# Reading a nanobody interface on the SEC-C motif-containing protein

Our target is the SEC-C motif-containing protein from Actinomycetes, possibly one domain of it, and our binder is a nanobody.

Target sequence: MHRGEETAETAVRLMRSRFSAFAVEDEAYLLATWHPATRPERIGFDDGTRWTRLEVVRTEGGGPEDDRGLVEFRAHYLAGTEPGEMHEVSRFVRHDGRWVYVRGKVS

Starting binder: QVQLQESGGGLVQAGGSLRLSCAASGSTLRPYRMGWYRQAPGKQRELVAVIDNGRIKYADSVKGRFTISRDNAKNTVYLQMDSLRPEDTAVYYCNAKVNYFSNEEYWGQGTQVTVSS

Folding the sequences together gives this model.
Amino acid sequence: MHRGEETAETAVRLMRSRFSAFAVEDEAYLLATWHPATRPERIGFDDGTRWTRLEVVRTEGGGPEDDRGLVEFRAHYLAGTEPGEMHEVSRFVRHDGRWVYVRGKVS
Amino acid sequence: QVQLQESGGGLVQAGGSLRLSCAASGSTLRPYRMGWYRQAPGKQRELVAVIDNGRIKYADSVKGRFTISRDNAKNTVYLQMDSLRPEDTAVYYCNAKVNYFSNEEYWGQGTQVTVSS
């Protein structure tokens, strides 16, 4: 998915590919799959954080025939040797025929 | 959810020094960027100093007088302000960016720095 030649069919697939891109620090892929209206100028990668596992909790929409989708997930990481997790509900939309990330609410 | 708490502001005479502190709490995930902005009455908020993954940038107006530093173990950023001038009078705001996939940005409530002549 993050080779850049094919687009994700669903919001969940895009979310999983973006998680992988964060884990390998693929900034170009992350920016290319970010909605232009919310896209940051750059993405900071903390070299002290290792993303280890993505747990999809639920989805709303985001299927092959949808224009919008929500993905709720927990992402697990190591900050040095200390385990941590974060929780987010991410919003995705179809923009120019492709799924893109818009914004999330971290909790 | 990250919360930022500034401290160290106050009233100081021109030529004096202050040290501002800002602690980030509410998450074990370390902000990749922390820094300071300021806003004087009637002016736009402006960057003072930032550390972004170890890269430091200062506004031209404070170079040589202010020093930013960071204690990653405490998730705390400091601003040492020396040779203060009346023009440095402003509310100073802590800023942090955290990589939560949403690239979240957080602001403190601000601390007043007043430099009298």

Every structure and every binding outcome you'll hear about is a computed prediction, not a laboratory finding. Residues are numbered sequentially along each chain.

## Trial 1: Y32Q/S102L

We look at predicted binding for the Y32Q/S102L variant, and the result is a large loss relative to the starting design, which stays the best design so far. Tyr32, in CDR1, packs against the target's Gly44, and Ser102, in CDR3, sits against the target's Gly104. With Gln32 and Leu102, the model finds no placement it trusts. Perhaps Gln32 misses the aromatic ring, but the two changes came together, so neither can be blamed alone.

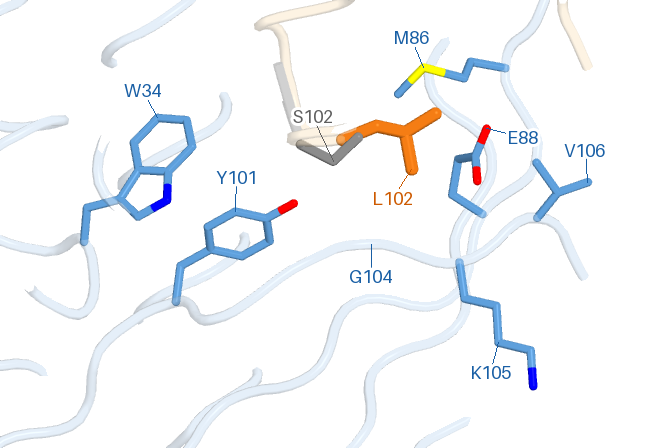
Close-up of S102L, old side chain gray and new one orange, with the target's Trp34, Met86, Glu88, Tyr101, Gly104, Lys105 and Val106 in blue. In every panel, a dashed line is a polar contact in that particular model; the discussion ignores those that don't recur across predictions.

## Trial 2: D52E/Y100R

Computed D52E/Y100R against the best design so far; the predicted outcome is negative for binding, and the starting design stays in place. In CDR2, Asp52 forms a salt bridge with the target's Arg42. In CDR3, Tyr100 packs on the target's Met86 and Val106. The variant gives no dependable pose. A charged Arg100 probably suits those two greasy neighbors poorly, though the Asp52 change may share the blame.

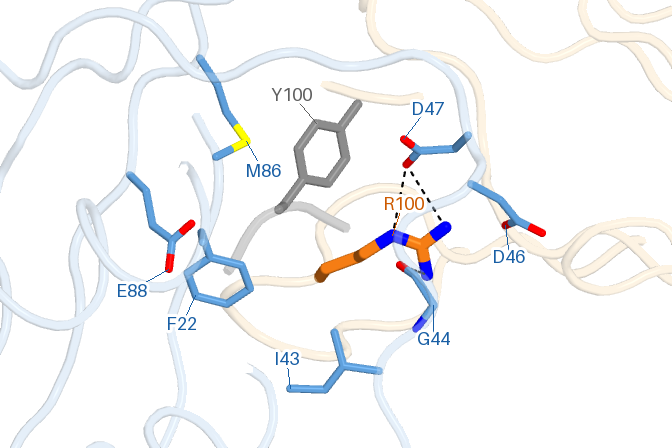
Close-up of Y100R with the target's Phe22, Ile43, Gly44, Asp46, Asp47, Met86 and Glu88.

## Trial 3: V98F

Scored by prediction, the V98F variant gets a beneficial verdict: a plain gain, and it becomes the best design so far. Yet position 98, in CDR3, has no steady target contact before or after the change. The gains appear next door. Asn99 now hydrogen-bonds to the backbone of the target's Arg42 and packs on its Ile43, while Phe101 reaches the target's Met15. My inference is that the larger aromatic side chain helps indirectly, by supporting its loop.

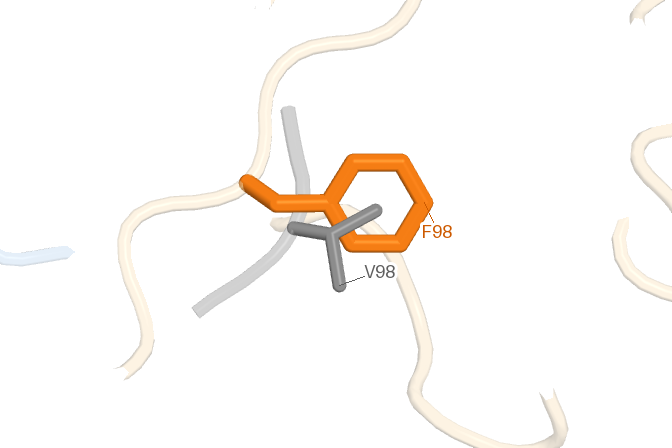
Close-up of V98F, where no target residue is close enough to be drawn.

## Trial 4: N103R/E104D

N103R/E104D renders the binder far less potent at binding the target, by prediction, so the V98F design carries on. Both positions are in CDR3. Asn103 packs on the target's Trp34 and Pro40 and hydrogen-bonds to the backbone of its Thr38; Glu104 packs on its Val106. The variant leaves the model unsure where the binder sits. Long, charged Arg103 may be a poor replacement for compact Asn103, but the pair can't be separated.

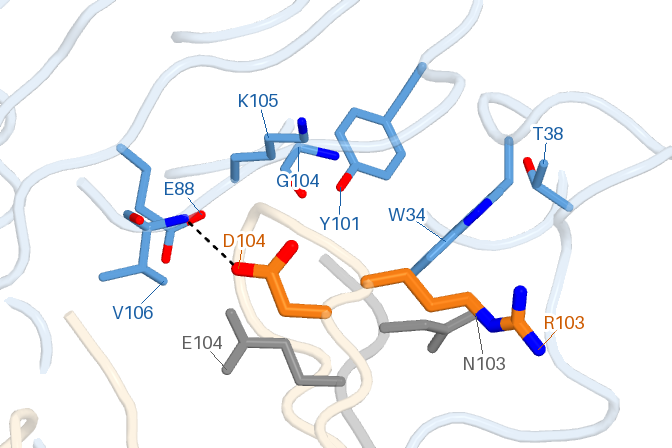
Close-up of N103R and E104D with the target's Trp34, Thr38, Glu88, Tyr101, Gly104, Lys105 and Val106.

## Trial 5: S102Q/N103M

Predicted binding is what we examine for the S102Q/N103M variant, and the result is rough parity with the best design so far, which is kept. The pose shifts, and contacts are traded. Gln102 packs on the target's Arg103 and hydrogen-bonds to the backbone of its Gly104. Met103 gives up Asn103's contacts with Trp34, Pro40 and Thr38 and packs instead on the target's Phe22, Ile43 and Gly44. Over in CDR1, Thr28 loses its hydrogen bond to the target's Tyr77, while Tyr32 gains one to Asp46. Gains and losses seem to balance.

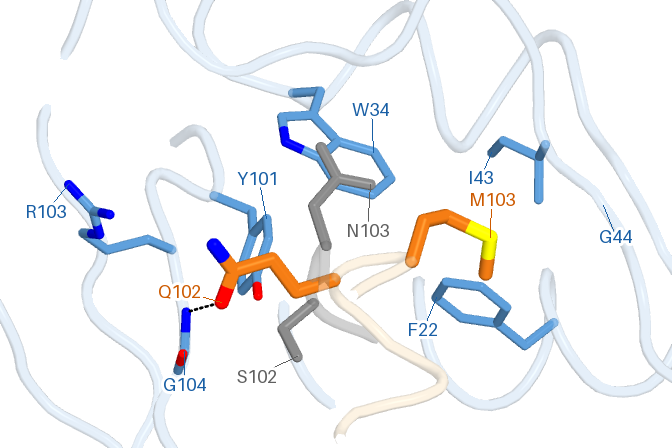
Close-up of N103M and S102Q with the target's Phe22, Trp34, Ile43, Gly44, Tyr101, Arg103 and Gly104.

## Trial 6: Y32M

Computed Y32M against the best design so far; the predicted outcome is strongly negative for binding, and the V98F design remains. This time position 32 changes alone. Tyr32 packs on the target's Gly44, and with Met32 no reliable pose emerges. Methionine is greasy and fairly large, so what it most clearly lacks is the aromatic ring, and that may be what matters here.

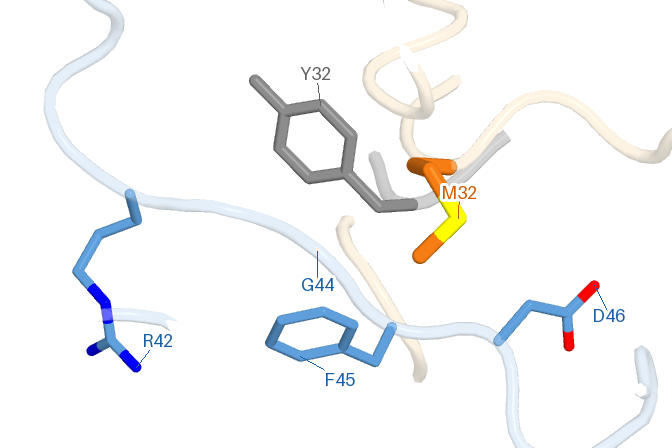
Close-up of Y32M with the target's Arg42, Gly44, Phe45 and Asp46.

## Trial 7: T28S/R55S

Scored by prediction, the T28S/R55S variant is beneficial, and by a large margin. It becomes the best design so far. In CDR2, Arg55 sits close to the target's Arg42, two positive charges together. Ser55 instead hydrogen-bonds to and packs on the target's Asp47. In CDR1, Ser28 loses Thr28's hydrogen bond to Tyr77. The pose shifts too: Pro31 now packs on the target's Tyr77, and Asp52 packs on Asp46 despite their like charges, while Leu29 gives up Trp51, Tyr77 and Met86. Relief of the Arg55 repulsion is a likely contributor, but no variant isolates it from T28S.

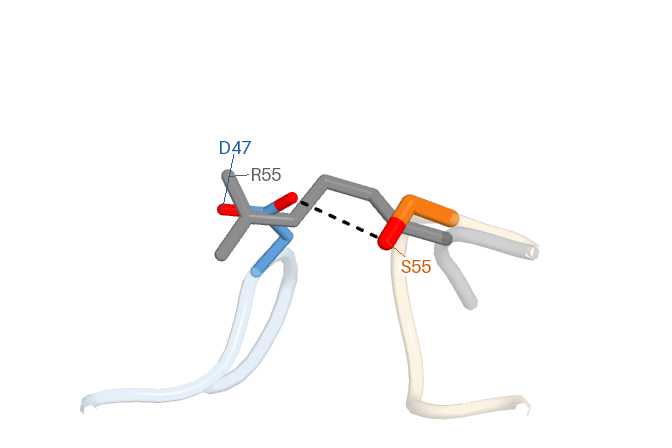
Close-up of R55S with the target's Asp47, the old binder laid onto the new pose.

## Trial 8: F101Y

F101Y renders the binder far less potent at binding the target, as modelled, and the T28S/R55S variant stays the best design so far. Phe101, in CDR3, is surrounded by the target's Met15, Phe19, Phe22, Trp51, Phe73, Ala75 and Met86, and its backbone hydrogen-bonds to the target's Tyr101. Tyr101 in the binder keeps the ring but adds a polar hydroxyl, which probably sits badly among so many greasy side chains. No confident placement survives.

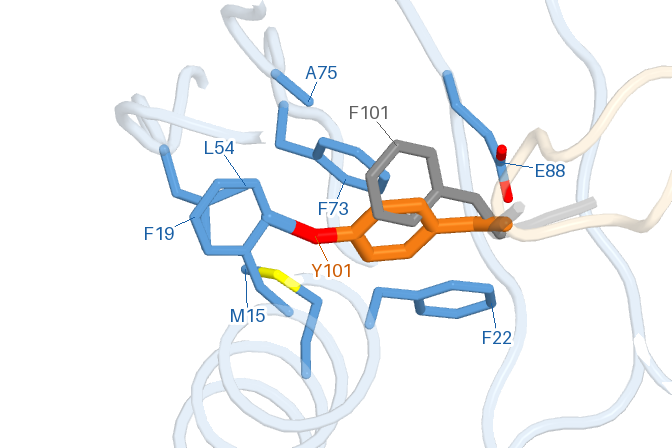
Close-up of F101Y with the target's Met15, Phe19, Phe22, Leu54, Phe73, Ala75 and Glu88.

## Trial 9: G54Y/F101M

Expected binding is examined for the G54Y/F101M variant, and the result is a large loss relative to the best design so far, which doesn't change. Gly54, in CDR2, shares a backbone-to-backbone hydrogen bond with the target's Asp47. Phe101 fills the same greasy pocket as before. Met101 is still greasy but has no aromatic ring, and Tyr54 is far bulkier than glycine. Either could hurt; with the pose unresolved, we can't apportion the loss.

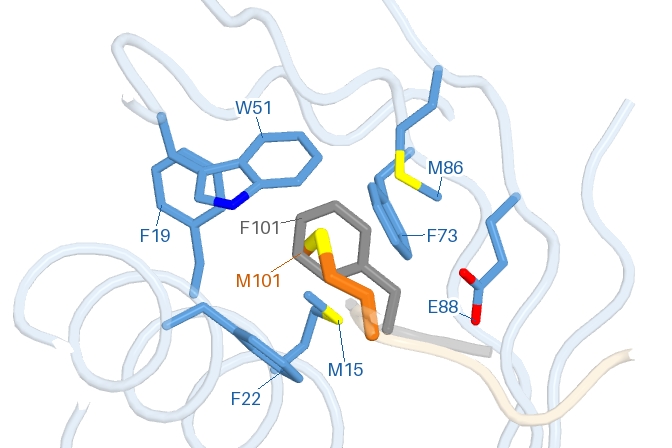
Close-up of F101M with the target's Met15, Phe19, Phe22, Trp51, Phe73, Met86 and Glu88.

## Trial 10: R33K/D52E

Computed R33K/D52E against the best design so far; the predicted outcome is strongly negative for binding, and the earlier design is retained. Arg33, in CDR1, only grazes the target's Gly44 and Asp46, and Lys33 holds no steady contact. Asp52 packs on the target's Asp46 and Asp47 and hydrogen-bonds to the backbone of Asp47. Glu52 keeps only the like-charge closeness to Asp46, and Ser55 stops packing on Asp47. The longer acid may fit less well, though Lys33 came along with it.

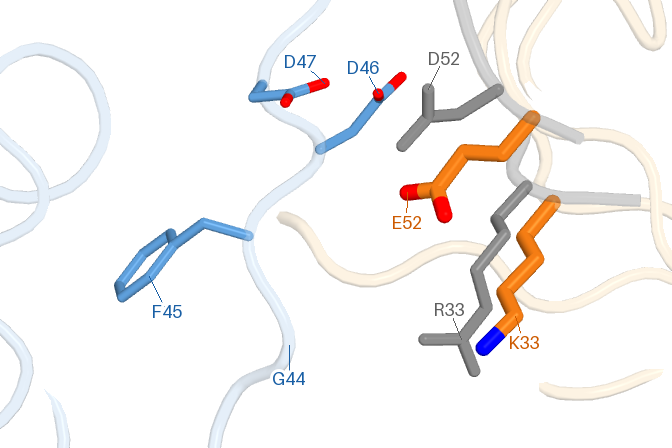
Close-up of D52E and R33K with the target's Gly44, Phe45, Asp46 and Asp47.

## Trial 11: R33Y/F101Y

Scored by prediction, the R33Y/F101Y variant is detrimental, heavily so, and the best design so far stands. Arg33 has little contact to lose, whereas Phe101 has a whole pocket of it. The binder's Tyr101 brings back the hydroxyl we met in trial 8, where it fared just as badly alone. That probably accounts for much of this result, but the effect of Tyr33 stays hidden, since the model offers no trustworthy pose.

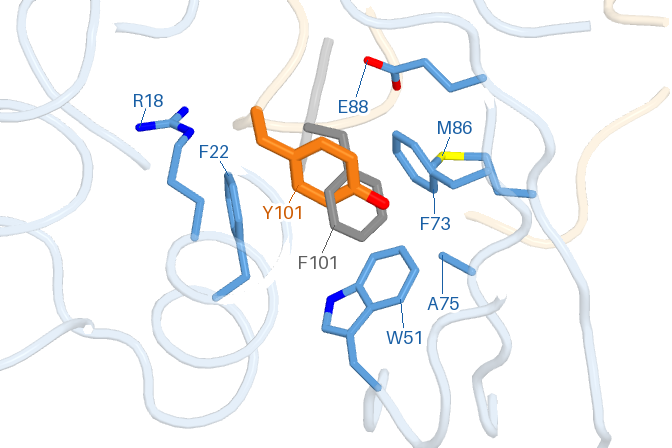
Close-up of F101Y with the target's Arg18, Phe22, Trp51, Phe73, Ala75, Met86 and Glu88.

## Trial 12: N53S

N53S renders the binder less potent at binding the target, by prediction: a plain loss, so the best design so far is unchanged. Asn53, in CDR2, hydrogen-bonds to the target's Thr49, shares a backbone-to-backbone hydrogen bond with Asp47, and packs on Gly48 and Ala79. Ser53 keeps the packing but loses both hydrogen bonds. Serine's shorter side chain may not reach Thr49. Arg33 does gain a hydrogen bond to the backbone of Gly44, evidently not enough to compensate.

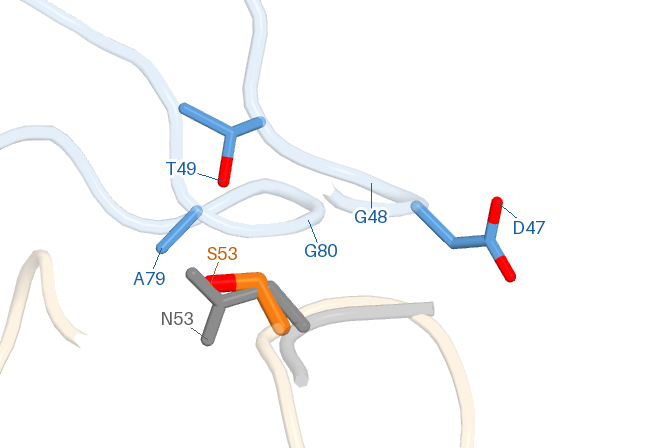
Close-up of N53S with the target's Asp47, Gly48, Thr49, Ala79 and Gly80.

## Trial 13: Y32H/R33Y

Predicted binding is examined for the Y32H/R33Y variant, and the result is a large loss relative to the best design so far, which we keep. His32 packs on the target's Gly44, where Tyr32 had only light contact with Asp46 and Val106. But the pose shifts: Pro31 leaves the target's Tyr77, and Asp52 leaves Asp46. Ser28 and Leu29 pick up Tyr77 instead, and Leu29 also packs on Trp51. Losing the arrangement that arrived with T28S/R55S may be the cost, and both changes share it.

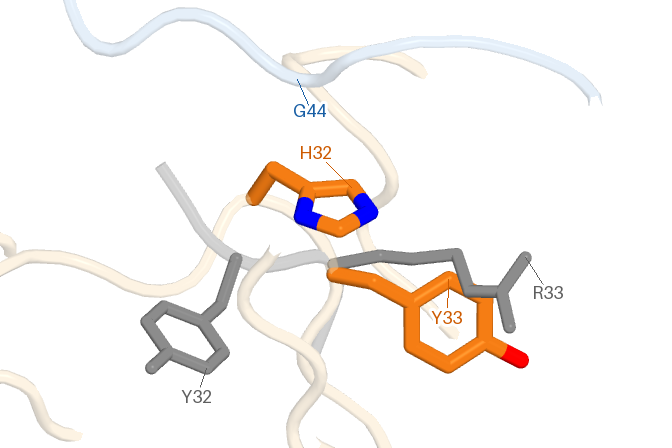
Close-up of Y32H and R33Y with the target's Gly44, the old binder laid onto the new pose.

## Trial 14: S27D/N99F

Computed S27D/N99F against the best design so far; the predicted outcome is strongly negative for binding, and nothing is carried forward. Ser27, in CDR1, merely brushes the target's Val106. Asn99, in CDR3, does more: it hydrogen-bonds to the target's Asp46 and to the backbone of Gly44, and packs on Gly44. Phe99 has no polar group in its side chain to replace those bonds, a likely handicap, though Asp27 is untested alone.

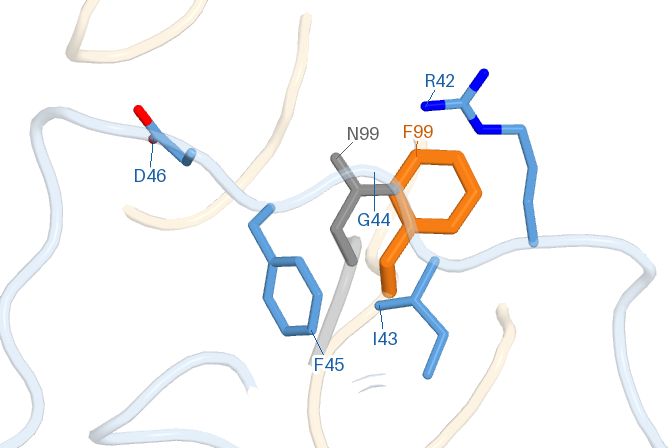
Close-up of N99F with the target's Arg42, Ile43, Gly44, Phe45 and Asp46.

## Trial 15: R30Y/N99F

Scored by prediction, the R30Y/N99F variant is detrimental by a wide margin, and the best design so far holds. Arg30, in CDR1, makes a salt bridge with the target's Glu82. Tyr30 carries no positive charge to maintain it, and Phe99 again can't replace asparagine's side-chain hydrogen bonds. Both losses make chemical sense, but the pose is unresolved and their shares are unknown.

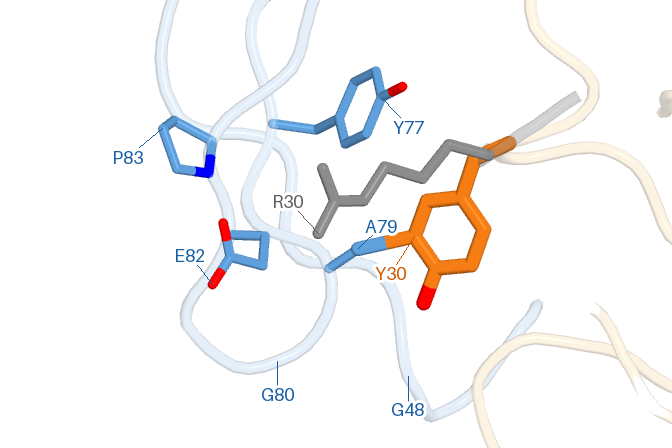
Close-up of R30Y with the target's Gly48, Tyr77, Ala79, Gly80, Glu82 and Pro83.

## Trial 16: P31F

P31F renders the binder far less potent at binding the target, as modelled, so the best design so far remains. Pro31, in CDR1, packs on the target's Tyr77. Phe31 might seem a natural partner for another aromatic ring, yet the model can't place the variant confidently. Its greater bulk may be the problem; the contacts don't settle it.

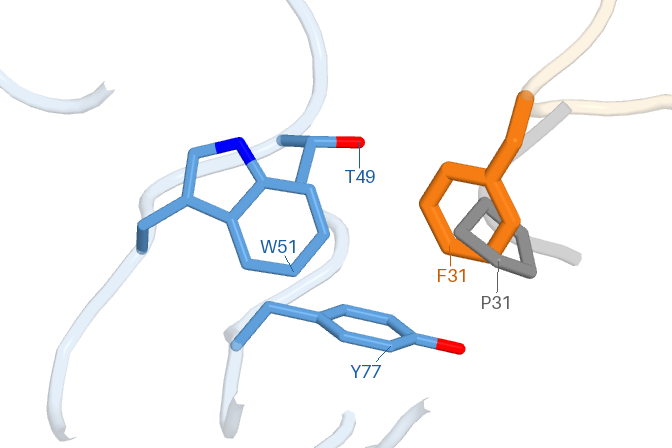
Close-up of P31F with the target's Thr49, Trp51 and Tyr77.

## Trial 17: S27T/F101L

Expected binding is examined for the S27T/F101L variant, and the result is a large loss relative to the best design so far, which stays. Ser27 has only slight contact, and threonine is a modest change. Leu101 is greasy but, like Met101 earlier, lacks the aromatic ring that phenylalanine offers the pocket. That is the likelier weakness, although the pair was never split.

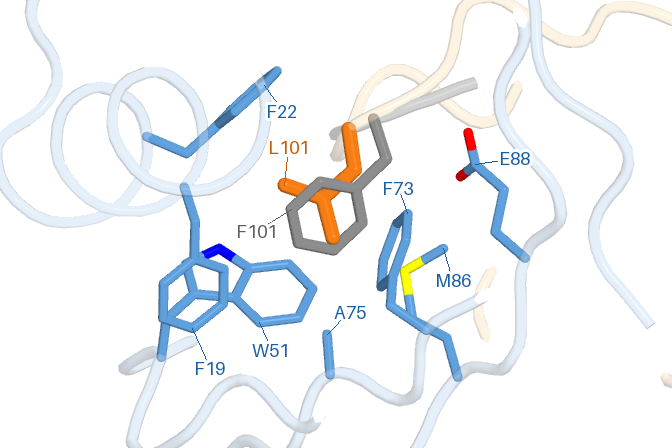
Close-up of F101L with the target's Phe19, Phe22, Trp51, Phe73, Ala75, Met86 and Glu88.

## Trial 18: N53G/E104G

Computed N53G/E104G against the best design so far; the predicted outcome is strongly negative for binding, and the variant is set aside. Gly53 has no side chain to hydrogen-bond with the target's Thr49, which fits the loss seen with Ser53. Glu104 only skims the target's Gly104, Lys105 and Val106, so its part is harder to judge. Once more, the pose can't be trusted.

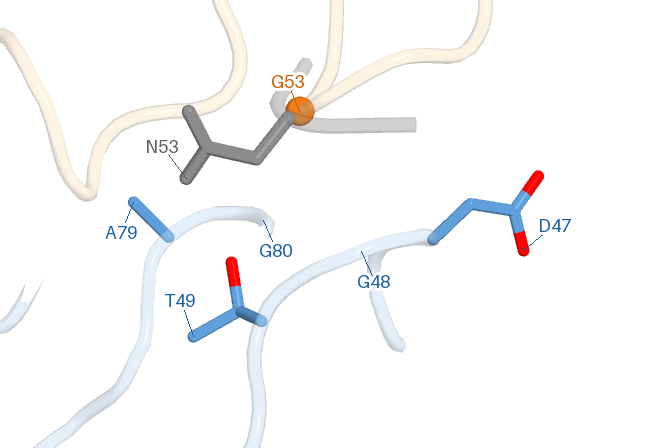
Close-up of N53G with the target's Asp47, Gly48, Thr49, Ala79 and Gly80, the variant laid onto the earlier design's pose.

## The final design

The overall best is the trial 7 variant, which carries V98F, T28S and R55S. It is predicted to bind far better than the start, with moderate confidence in its interface.

Final binder: QVQLQESGGGLVQAGGSLRLSCAASGSSLRPYRMGWYRQAPGKQRELVAVIDNGSIKYADSVKGRFTISRDNAKNTVYLQMDSLRPEDTAVYYCNAKFNYFSNEEYWGQGTQVTVSS

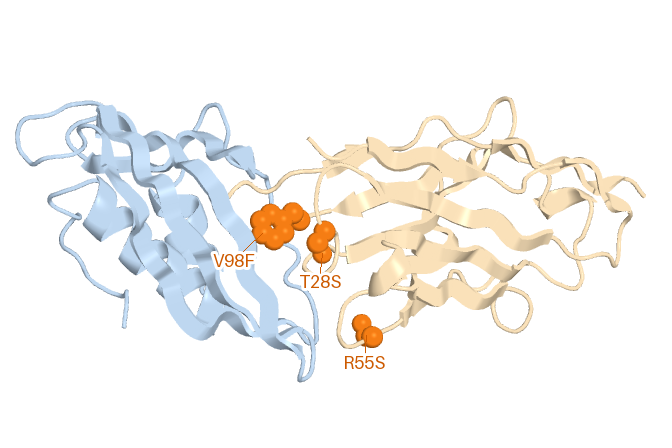
The whole final complex, target pale blue and binder pale orange, with the side chains that differ from the start as orange spheres.

## What this target wants from a binder

The predictions favor a phenylalanine at 101, filling the greasy pocket of Met15, Phe19, Phe22, Trp51, Phe73, Ala75 and Met86. Tyrosine fails there alone; methionine and leucine fail in company. Phe98 is favored beside it, and in the final pose it packs on the target's Trp51 and Met86.

Around the target's Asp46 and Asp47, they favor small or polar side chains: Asn53, whose loss hurts even as serine, Ser55 rather than arginine, and probably Asn99, though N99F was never tried alone. Asp52 and Gly54 also look worth keeping, with the same caution.

In CDR1, Pro31 and Tyr32 are best left alone, as P31F and Y32M each fail singly. Arg30 plausibly earns its place through Glu82, but its replacement came with another change. Positions 27, 33 and 104 stay unsettled, since their changes always had company.

At 102 and 103, the glutamine and methionine pair is tolerated, while arginine at 103 fared badly alongside E104D. What to avoid, then, is polarity or a lost ring in the greasy pocket, positive charge beside Arg42, and bulk at Pro31.